# Mutations in a nanobody designed against a Treponema primitia plasmid protein

An aspartate on a helical face of the target offers a negative charge amid leucine, valine and isoleucine side chains. It lies in the site addressed here, on a conserved plasmid protein from Treponema primitia, possibly a single domain of that protein. The binder is a nanobody (VHH), numbered sequentially along its chain rather than by an antibody scheme. All structures and outcomes come from computational prediction, and none from an assay.

Target sequence: MGYEIRFLDSALEDVDSIIVYLSQFYPSTPQKFLDALERCTVNLKNNPVMYALYPDNPAFRRVVLSDYLVFYKVDEEKSLVEIYRILHGSRNLSQNIPEQGSQ

Starting nanobody: QVQLVESGGGLVQAGGSLRLSCAASGSISRINLMGWYRQAPGKQRELVATINSRGIASYADSVKGRFTISRDNAKNTVYLQMNSLKPEDTAVYYCRHPDVGSTSLTSYWGQGTQVTVSS

Here is the predicted structure of the unmutated complex.
């Protein structure tokens, strides 16, 4: 059995904001983003470690979708991929992605 | 699960109007992008118009100013008002709903409704 996908509420809010922003362009613009995200979720179900660790915080893995970055974690015990954020590549990532905590 | 049912197609003379409806049954996530596509015989399916969850619409150049997409959230229904119809608008019209839920991202399609514009 493959992995299951879960979008955290923060990631769902990111998707909504991206759709709203892209809707100001051609009808295909937000649709292409959603199609790419759908393909990404299929890939993650089949191979959750397909994409590289995020160097600045290796608790996350990172997928590049055009101008956007998808940040996710793999819960191997639950066979679950948790998508935490979907951010434009030009944003300040340290403010929008939790850093590794104090240890 | 979501089912989409289109209606309102038919035969109309050039210059006329039609209003298509796409009713969604089942649970729709709040994050969505409803769209109308069309496919003429021998051509690829093309995106005509979209409307997002906040009611912001976008149109292909070929239909701007003639077509208006709208939604009624209480009825889970999306409409396409088609004015000043041309023979080149003849196609099967499909609605599409990419549903972004917390555990899935799935696109649903309707069965299509025929629009025929006679000269």
């Amino acid at each position: 059995m493959g992995y299951e996908i879960r979008f955290l509420d923060s990631a769902l809010e990111d998707v909504d904001s991206i759709i709203v922003y892209l809707s100001q362009f051609y009808p295909s613009t937000p649709q292409k983003f959603l199609d790419a995200l759908e393909r990404c979720t299929v890939n993650l179900k089949n191979n959750p470690v397909m994409y590289a660790l995020y160097p600045d915080n290796p608790a996350f893995r990172r997928v590049v979708l055009s101008d956007y970055l998808v940040f996710y974690k793999v819960d191997e015990e639950k066979s679950l991929v948790e998508i935490y954020r979907i951010l434009h590549g030009s944003r300040n990532l340290s403010q929008n992605i939790p850093e590794q905590g104090s240890q | 699960q979501v089912q989409l049912v289109e209606s309102g197609g038919g035969l109309v003379q050039a210059g006329g109007s039609l209003r298509l409806s796409c009713a969604a049954s089942g649970s729709i996530s709040r994050i969505n992008l409803m769209g109308w596509y069309r496919q003429a015989p021998g051509k690829q399916r093309e995106l005509v118009a979209t409307i997002n969850s906040r009611g912001i619409a976008s149109y292909a150049d070929s239909v701007k100013g003639r077509f208006t997409i709208s939604r009624d959230n209480a009825k889970n229904t999306v409409y396409l008002q088609m004015n000043s119809l041309k023979p080149e608008d003849t196609a099967v019209y499909y609605c599409r709903h990419p549903d972004v839920g917390s555990t899935s991202l799935t696109s649903y399609w309707g069965q299509g409704t025929q629009v025929t514009v006679s000269s």

In the starting model, CDR1 and CDR2 meet the target's helical surface around Asp16, Ser23 and Pro30, and the framework rests on target Pro27 and Ser28. CDR3 reaches from the strand at target Phe7 to the helix bearing target Leu34 and Glu38. Each candidate is compared with the parent sequence, meaning the best design up to that point.

## Candidate 1: G101I

G101I is evaluated for its effect on binding, and the prediction is unfavorable. Gly101 in CDR3 only grazes target Phe7 and Leu12, and isoleucine finds no lasting contact. Binder Leu33 gains packing on target Ile19, but CDR2 loses its contacts with target Phe25 and some of those with Ser23 and Pro27. The bulky, branched side chain may shift the pose, and the mutation is dropped.

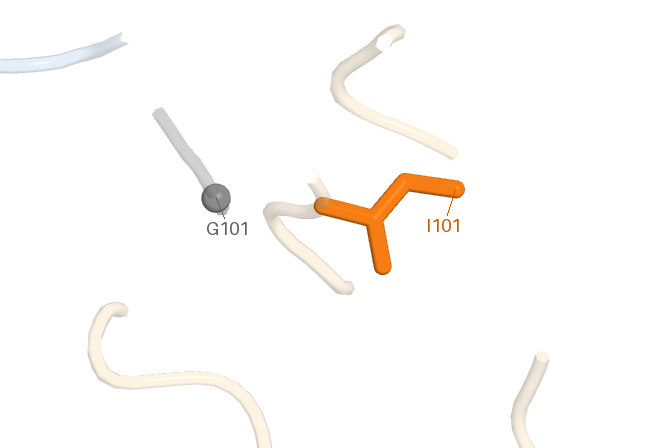
G101I with the old binder laid onto the new pose, the old side chain gray and the new one orange; target residues, blue in these close-ups, are too distant to be drawn here. The close-ups each come from a single predicted structure, whose polar contacts are dashed; the description keeps to bonds found in a majority of the models.

## Candidate 2: R54Y

With R54Y, the predicted association with the target seems to hold. Arg54 in CDR2 forms a salt bridge with target Asp16 and packs on Val20. Tyrosine hydrogen bonds to the aspartate and lies against both residues, which suggests that a positive charge is optional here. The parent sequence keeps arginine.

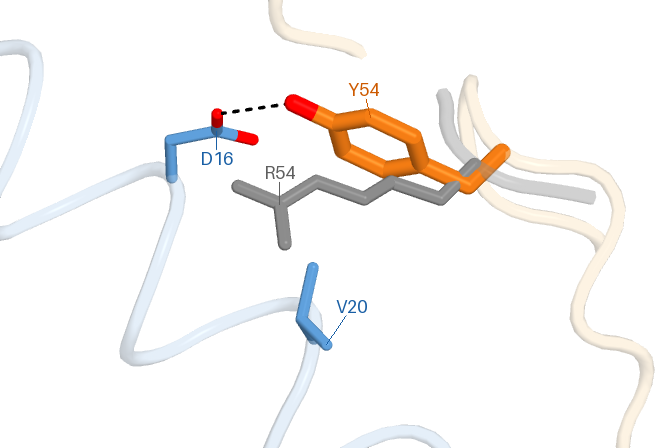
R54Y beside target Asp16 and Val20.

## Candidate 3: S53G

In the S53G variant, modelled recognition of the target is poorer. Ser53 in CDR2 hydrogen bonds to target Asp16, whereas glycine has no hydroxyl to offer and makes no stable contact. Loss of that bond is the likely cost, and serine stays.

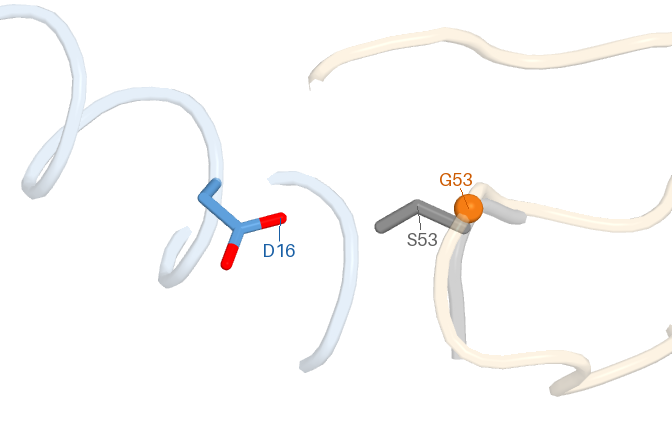
S53G beside target Asp16.

## Candidate 4: I31V+S102R

I31V+S102R seems to help predicted binding. In CDR1, the shorter Val31 keeps isoleucine's packing on target Leu12 and Asp16 and adds Val15. In CDR3, Arg102 retains serine's main-chain hydrogen bond with target Phe7 and gains a salt bridge with Asp9, although it approaches the like-charged target Arg6. Binder Ile56 loses contact with target Ser23.

Either a better hydrophobic fit or the new charge pair could contribute, and the paired change cannot separate them. Both mutations enter the parent sequence.

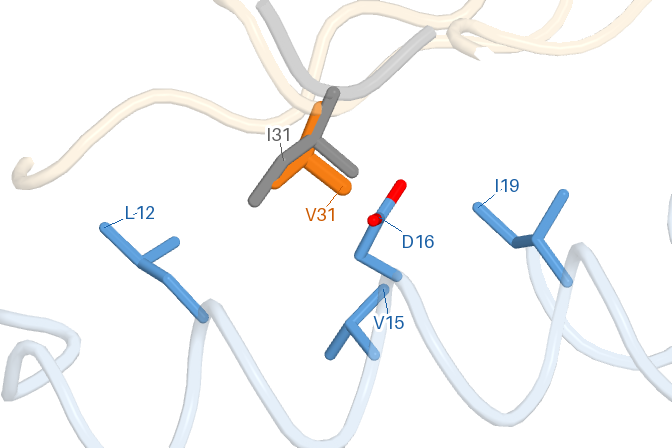
I31V among target Leu12, Val15, Asp16 and Ile19.

## Candidate 5: G101S

One would expect the G101S variant to bind about as tightly as the parent sequence. Serine, like glycine, only brushes target Phe7 and Leu12. Binder Arg30 loses a salt bridge with target Asp16, and binder Val100 loses packing on target Val15, at no evident cost. This position apparently accepts a small side chain more readily than isoleucine. Glycine is retained.

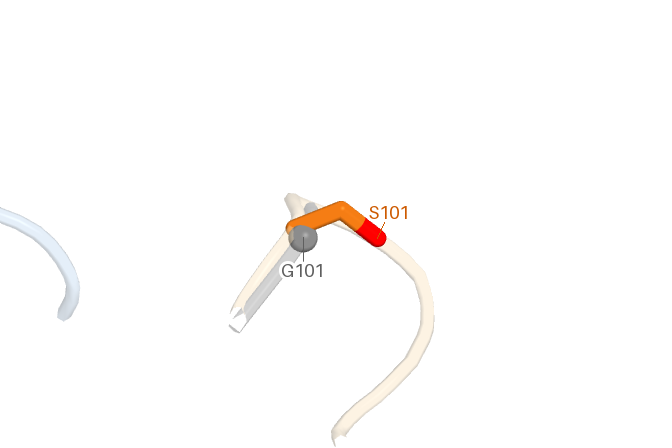
G101S, with no target residue near enough to be drawn.

## Candidate 6: R102K

Engineered into the parent sequence, R102K preserves predicted binding. Lysine keeps the main-chain bond with target Phe7 but loses both the attraction to Asp9 and the close approach to Arg6. These may offset each other, or neither may matter much. Arginine stays.

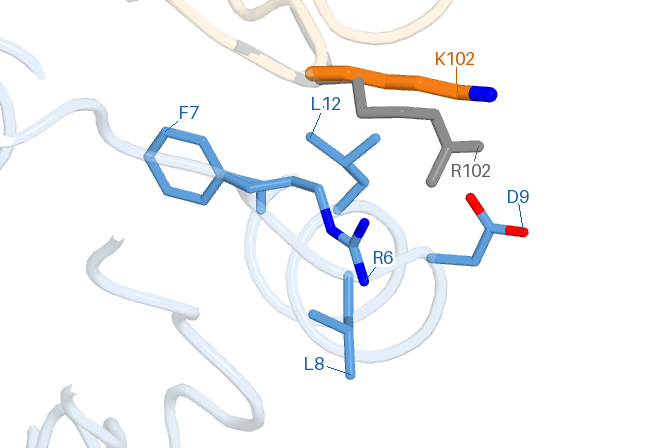
R102K beside target Arg6, Phe7, Asp9 and Leu12.

## Candidate 7: N52T

For N52T, the computed call on binding is favorable. Asn52 in CDR2 hydrogen bonds to target Ser23, whereas threonine packs on target Val20. Binder Ser58 gains a hydrogen bond to the backbone of target Ser23, and binder Ser53 loses its bond to target Asp16. Threonine's methyl group plausibly suits this hydrophobic part of the helix better than an amide does, letting the loop settle differently. N52T is carried forward.

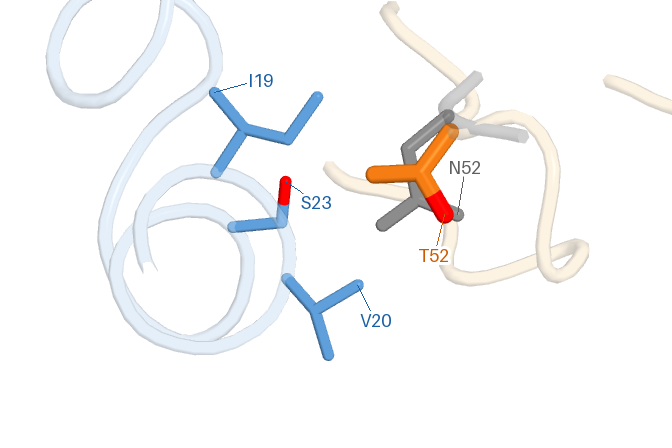
N52T beside target Ile19, Val20 and Ser23.

## Candidate 8: L33G+G101S

With L33G+G101S, the modelled association seems to deteriorate sharply. Leu33 in CDR1 normally packs on target Pro30, Gln31 and Leu34, while Gly101 is peripheral. The variant yields no reliable pose, so its contacts cannot be described. Because G101S alone is neutral in an earlier parent sequence, removal of the leucine's hydrophobic bulk is the probable cause. Neither mutation is kept.

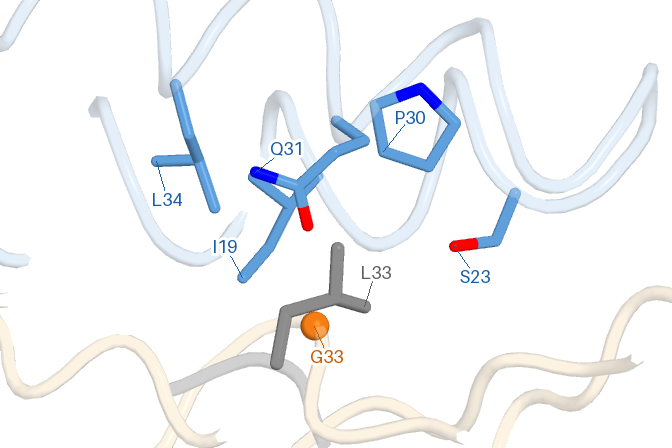
L33G laid onto the earlier design's pose, near target Ile19, Ser23, Pro30, Gln31 and Leu34.

## Candidate 9: P98T

In the P98T variant, predicted recognition of the target is better. Pro98 in CDR3 packs on target Leu34, and threonine keeps that contact while adding a hydrogen bond to target Gln31. Binder Val31 loses packing on target Leu12 and Val15, and framework Leu47 loses contact with target Gln31. The gain could come from the new bond or from freeing the backbone of proline's ring. P98T joins the parent sequence.

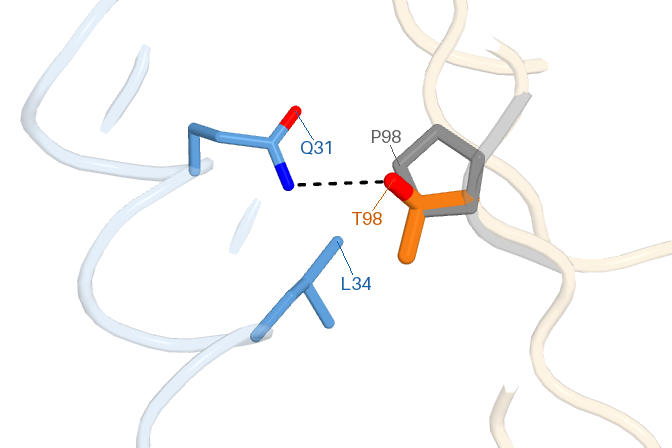
P98T beside target Gln31 and Leu34.

## Candidate 10: R102A+T106K

R102A+T106K seems not to matter for computed binding. Ala102 gives up arginine's salt bridge with target Asp9, an additional hydrogen bond to the Phe7 backbone and the proximity to Arg6, but the main chains remain paired. Lys106 in CDR3, like threonine, scarcely reaches target Glu38, and binder Arg54 gains a hydrogen bond to target Ser17. Unless the mutations compensate for each other, the side chain at 102 contributes little. Neither is adopted.

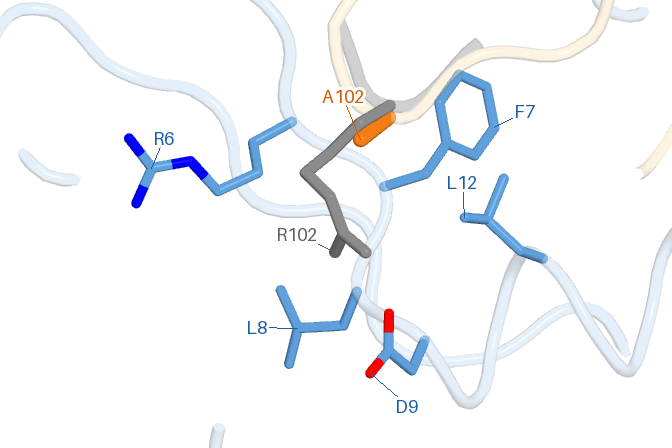
R102A beside target Arg6, Phe7, Asp9 and Leu12.

## Candidate 11: S58L+V100W

One would expect the S58L+V100W variant to bind much more weakly than the parent sequence. Leu58 in CDR2 keeps serine's packing on target Ser23 and Pro27 and adds Pro30, but loses the hydrogen bond to the Ser23 backbone. Trp100 in CDR3 extends valine's contact with target Val15 to Ile19 and Leu34. Binder Arg30 loses its salt bridges with target Glu13 and Asp16, and binder Thr50 leaves target Pro27.

The added bulk may displace the binder enough to break polar contacts, though neither mutation can be blamed individually. Both are dropped.

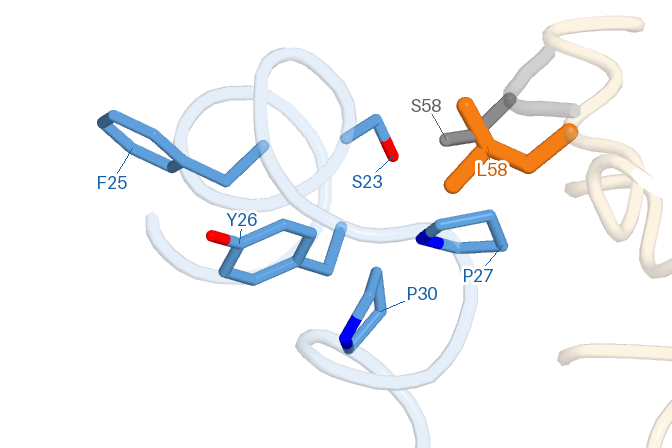
S58L near target Ser23, Phe25, Tyr26, Pro27 and Pro30.

## Candidate 12: R102K

Introduced into the current parent sequence, R102K again preserves predicted binding. Lysine loses arginine's additional bond to the target Phe7 backbone and avoids Arg6, while keeping the main-chain pairing and, this time, the Asp9 salt bridge. Lysine is thus neutral with or without that bridge, which argues that it carries little weight. Arginine remains.

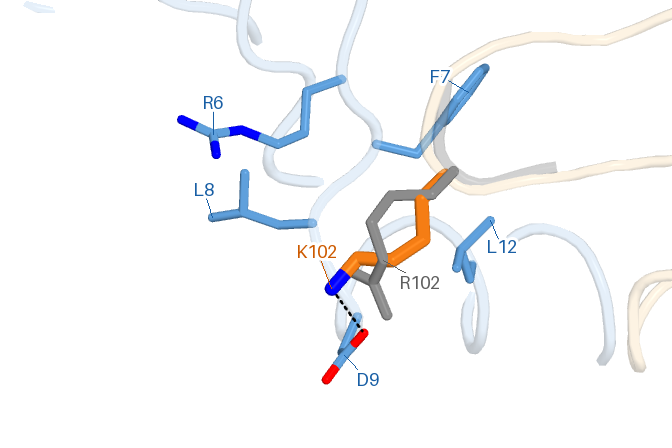
R102K next to target Arg6, Phe7, Asp9 and Leu12.

## Candidate 13: A57Q

For A57Q, the computed call on binding is neutral. Ala57 in CDR2 lies at the fringe of the interface near target Ser23, and the longer glutamine gets no better purchase. The side chain probably faces solvent, and alanine is kept.

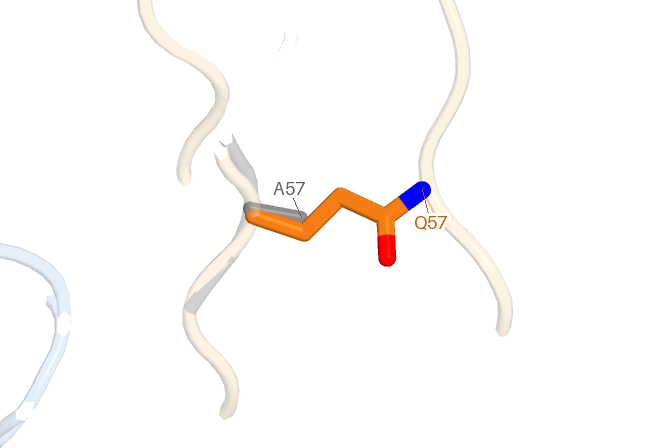
A57Q, with no target residue within drawing range.

## Candidate 14: S53G

With S53G in the current parent sequence, the predicted association seems to hold. Ser53 now only skims target Asp16, having lost its hydrogen bond when N52T entered, and glycine makes no lasting contact. Binder Val31 regains target Leu12 and Val15, and binder Arg54 bonds to target Ser17. The contrast with candidate 3 suggests that serine matters only while its hydroxyl is engaged. The mutation is not adopted.

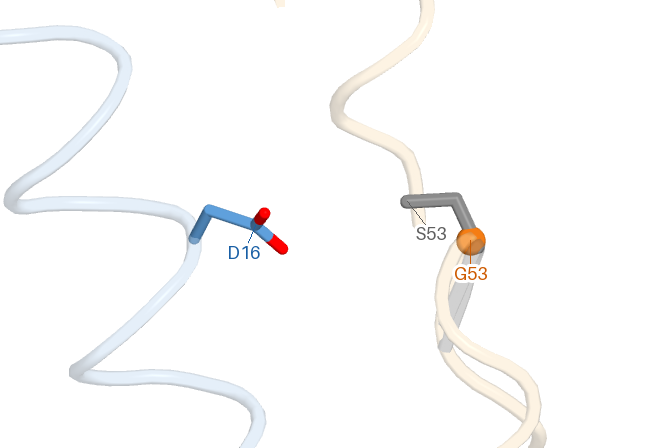
S53G next to target Asp16.

## Candidate 15: T98A

In the T98A variant, modelled recognition of the target is intact. Alanine loses threonine's hydrogen bond to target Gln31 and most of its contact with Leu34, while binder Arg54 bonds to target Ser17. The earlier gain from P98T therefore probably owes more to removing proline than to adding a hydroxyl. Threonine stays.

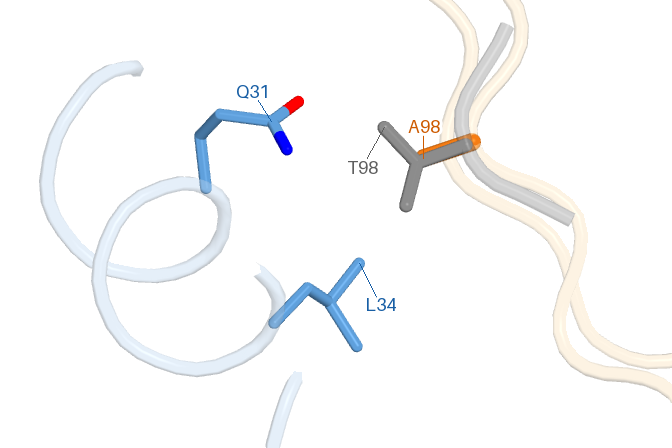
T98A beside target Gln31 and Leu34.

## Candidate 16: S58N

S58N seems to make little difference to predicted binding. Asparagine keeps serine's packing on target Ser23 and Pro27 and its hydrogen bond to the Ser23 backbone, and adds one to the Phe25 backbone. Binder Thr50 loses contact with target Pro27. Either small polar side chain appears able to satisfy this exposed main chain, and serine is retained.

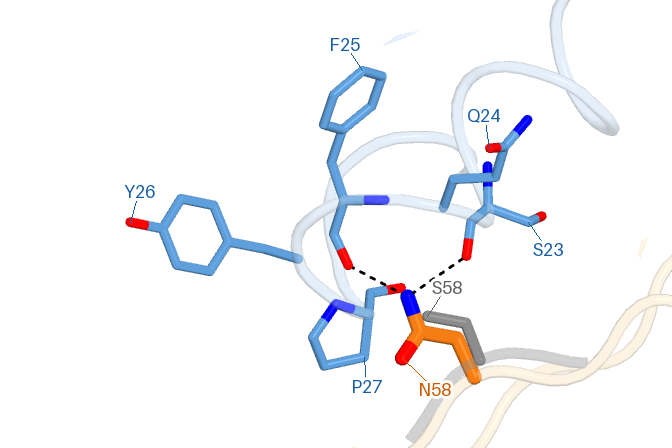
S58N near target Ser23, Gln24, Phe25, Tyr26 and Pro27.

## Candidate 17: R54T

One would expect the R54T variant to bind about as tightly as the parent sequence. Threonine loses arginine's salt bridge with target Asp16 and makes only glancing contact with Asp16 and Val20. Together with R54Y, this suggests that position 54 needs neither charge nor bulk. Arginine is left in place.

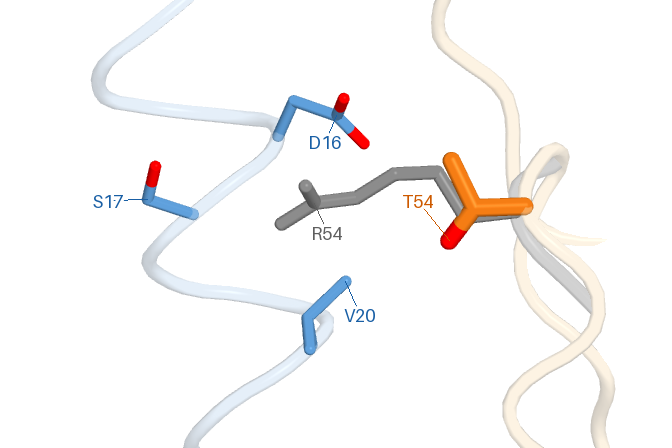
R54T beside target Asp16, Ser17 and Val20.

## Candidate 18: V31H+L105K

Engineered into the parent sequence, V31H+L105K loosens predicted binding. His31 keeps valine's packing on target Asp16, hydrogen bonds to it and reaches Leu12. Lys105 in CDR3 loses leucine's packing on target Leu37 and Glu38 and forms no salt bridge with the glutamate. Binder Thr103 gains contact with target Ile5, and binder Thr106 with target Glu38. However, binder Arg30 loses its salt bridges with target Glu13 and Asp16, as does binder Arg54 with Asp16.

Histidine may crowd the arginines away, or lysine may suit the hydrophobic patch poorly. The effects are not separated, and both mutations are dropped.

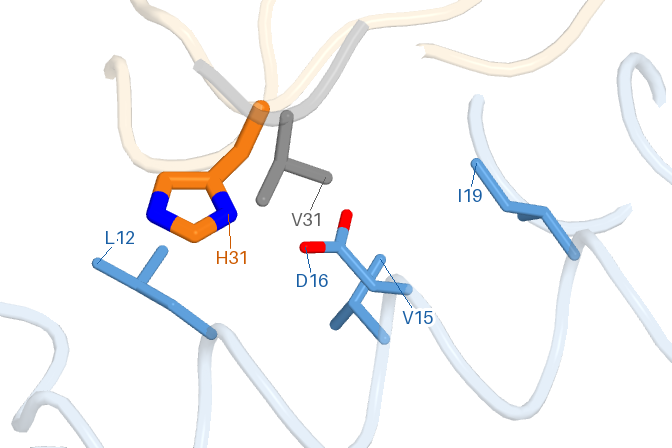
V31H among target Leu12, Val15, Asp16 and Ile19.

## Candidate 19: R102L

For R102L, the computed call on binding is neutral. Leucine packs on target Arg6 and gives up arginine's bonds to Asp9 and the Phe7 backbone, while the main-chain pairing with Phe7 persists. That pairing, shared by every residue tried here, appears more important than side-chain identity. The parent sequence is unchanged.

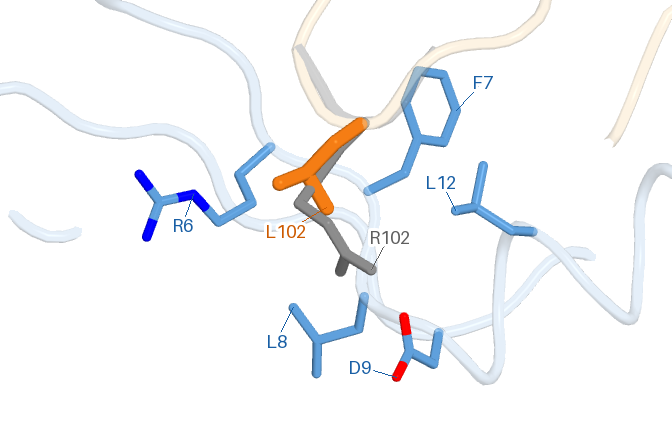
R102L beside target Arg6, Phe7, Asp9 and Leu12.

## The resulting design

The best design overall is candidate 9, carrying I31V+N52T+P98T+S102R. Its interface is confidently modelled, and it is predicted to bind far better than the starting nanobody.

Final nanobody: QVQLVESGGGLVQAGGSLRLSCAASGSISRVNLMGWYRQAPGKQRELVATITSRGIASYADSVKGRFTISRDNAKNTVYLQMNSLKPEDTAVYYCRHTDVGRTSLTSYWGQGTQVTVSS

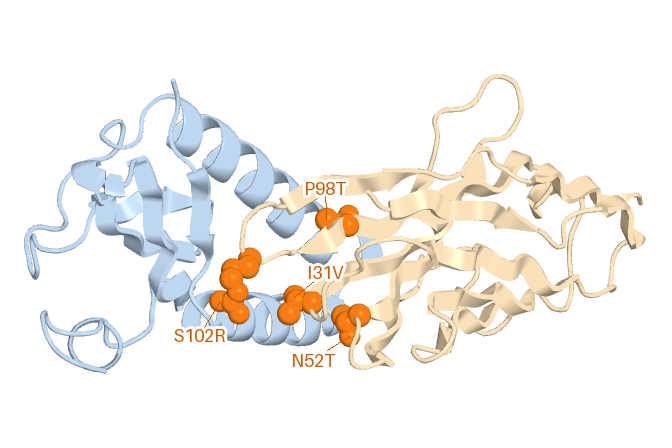
The whole final complex, with the target pale blue, the binder pale orange and the side chains that differ from the start as orange spheres.

## What the target asks of a binder

The predictions favor hydrophobic packing of moderate size along the target's helices. The clearest candidate for an anchor is binder Leu33, on target Pro30, Gln31 and Leu34. Threonine at 52 is preferred to asparagine against target Ile19 and Val20, and threonine or alanine at 98 appears preferable to proline. Binder Val31, Val100 and Leu105 cover target Asp16, Val15 and Leu37, respectively, although their individual contributions are not isolated.

Among polar contacts, the models favor a small hydrogen-bonding residue at 58 against the target Ser23 backbone, and main-chain pairing of 102 with target Phe7. They retain salt bridges from binder Arg30 to target Glu13 and Asp16, and from binder Arg96 to target Asp35, but neither arginine is tested by mutation. Binder positions 54, 57 and 102 tolerate the side chains tried, as does 53 once its hydrogen bond is gone.

The predictions argue against stripping the side chain from 33, placing isoleucine at 101, enlarging 58 and 100 together, or combining histidine at 31 with lysine at 105. On this surface, additional contacts alone do not imply tighter predicted binding, particularly when existing ones are displaced.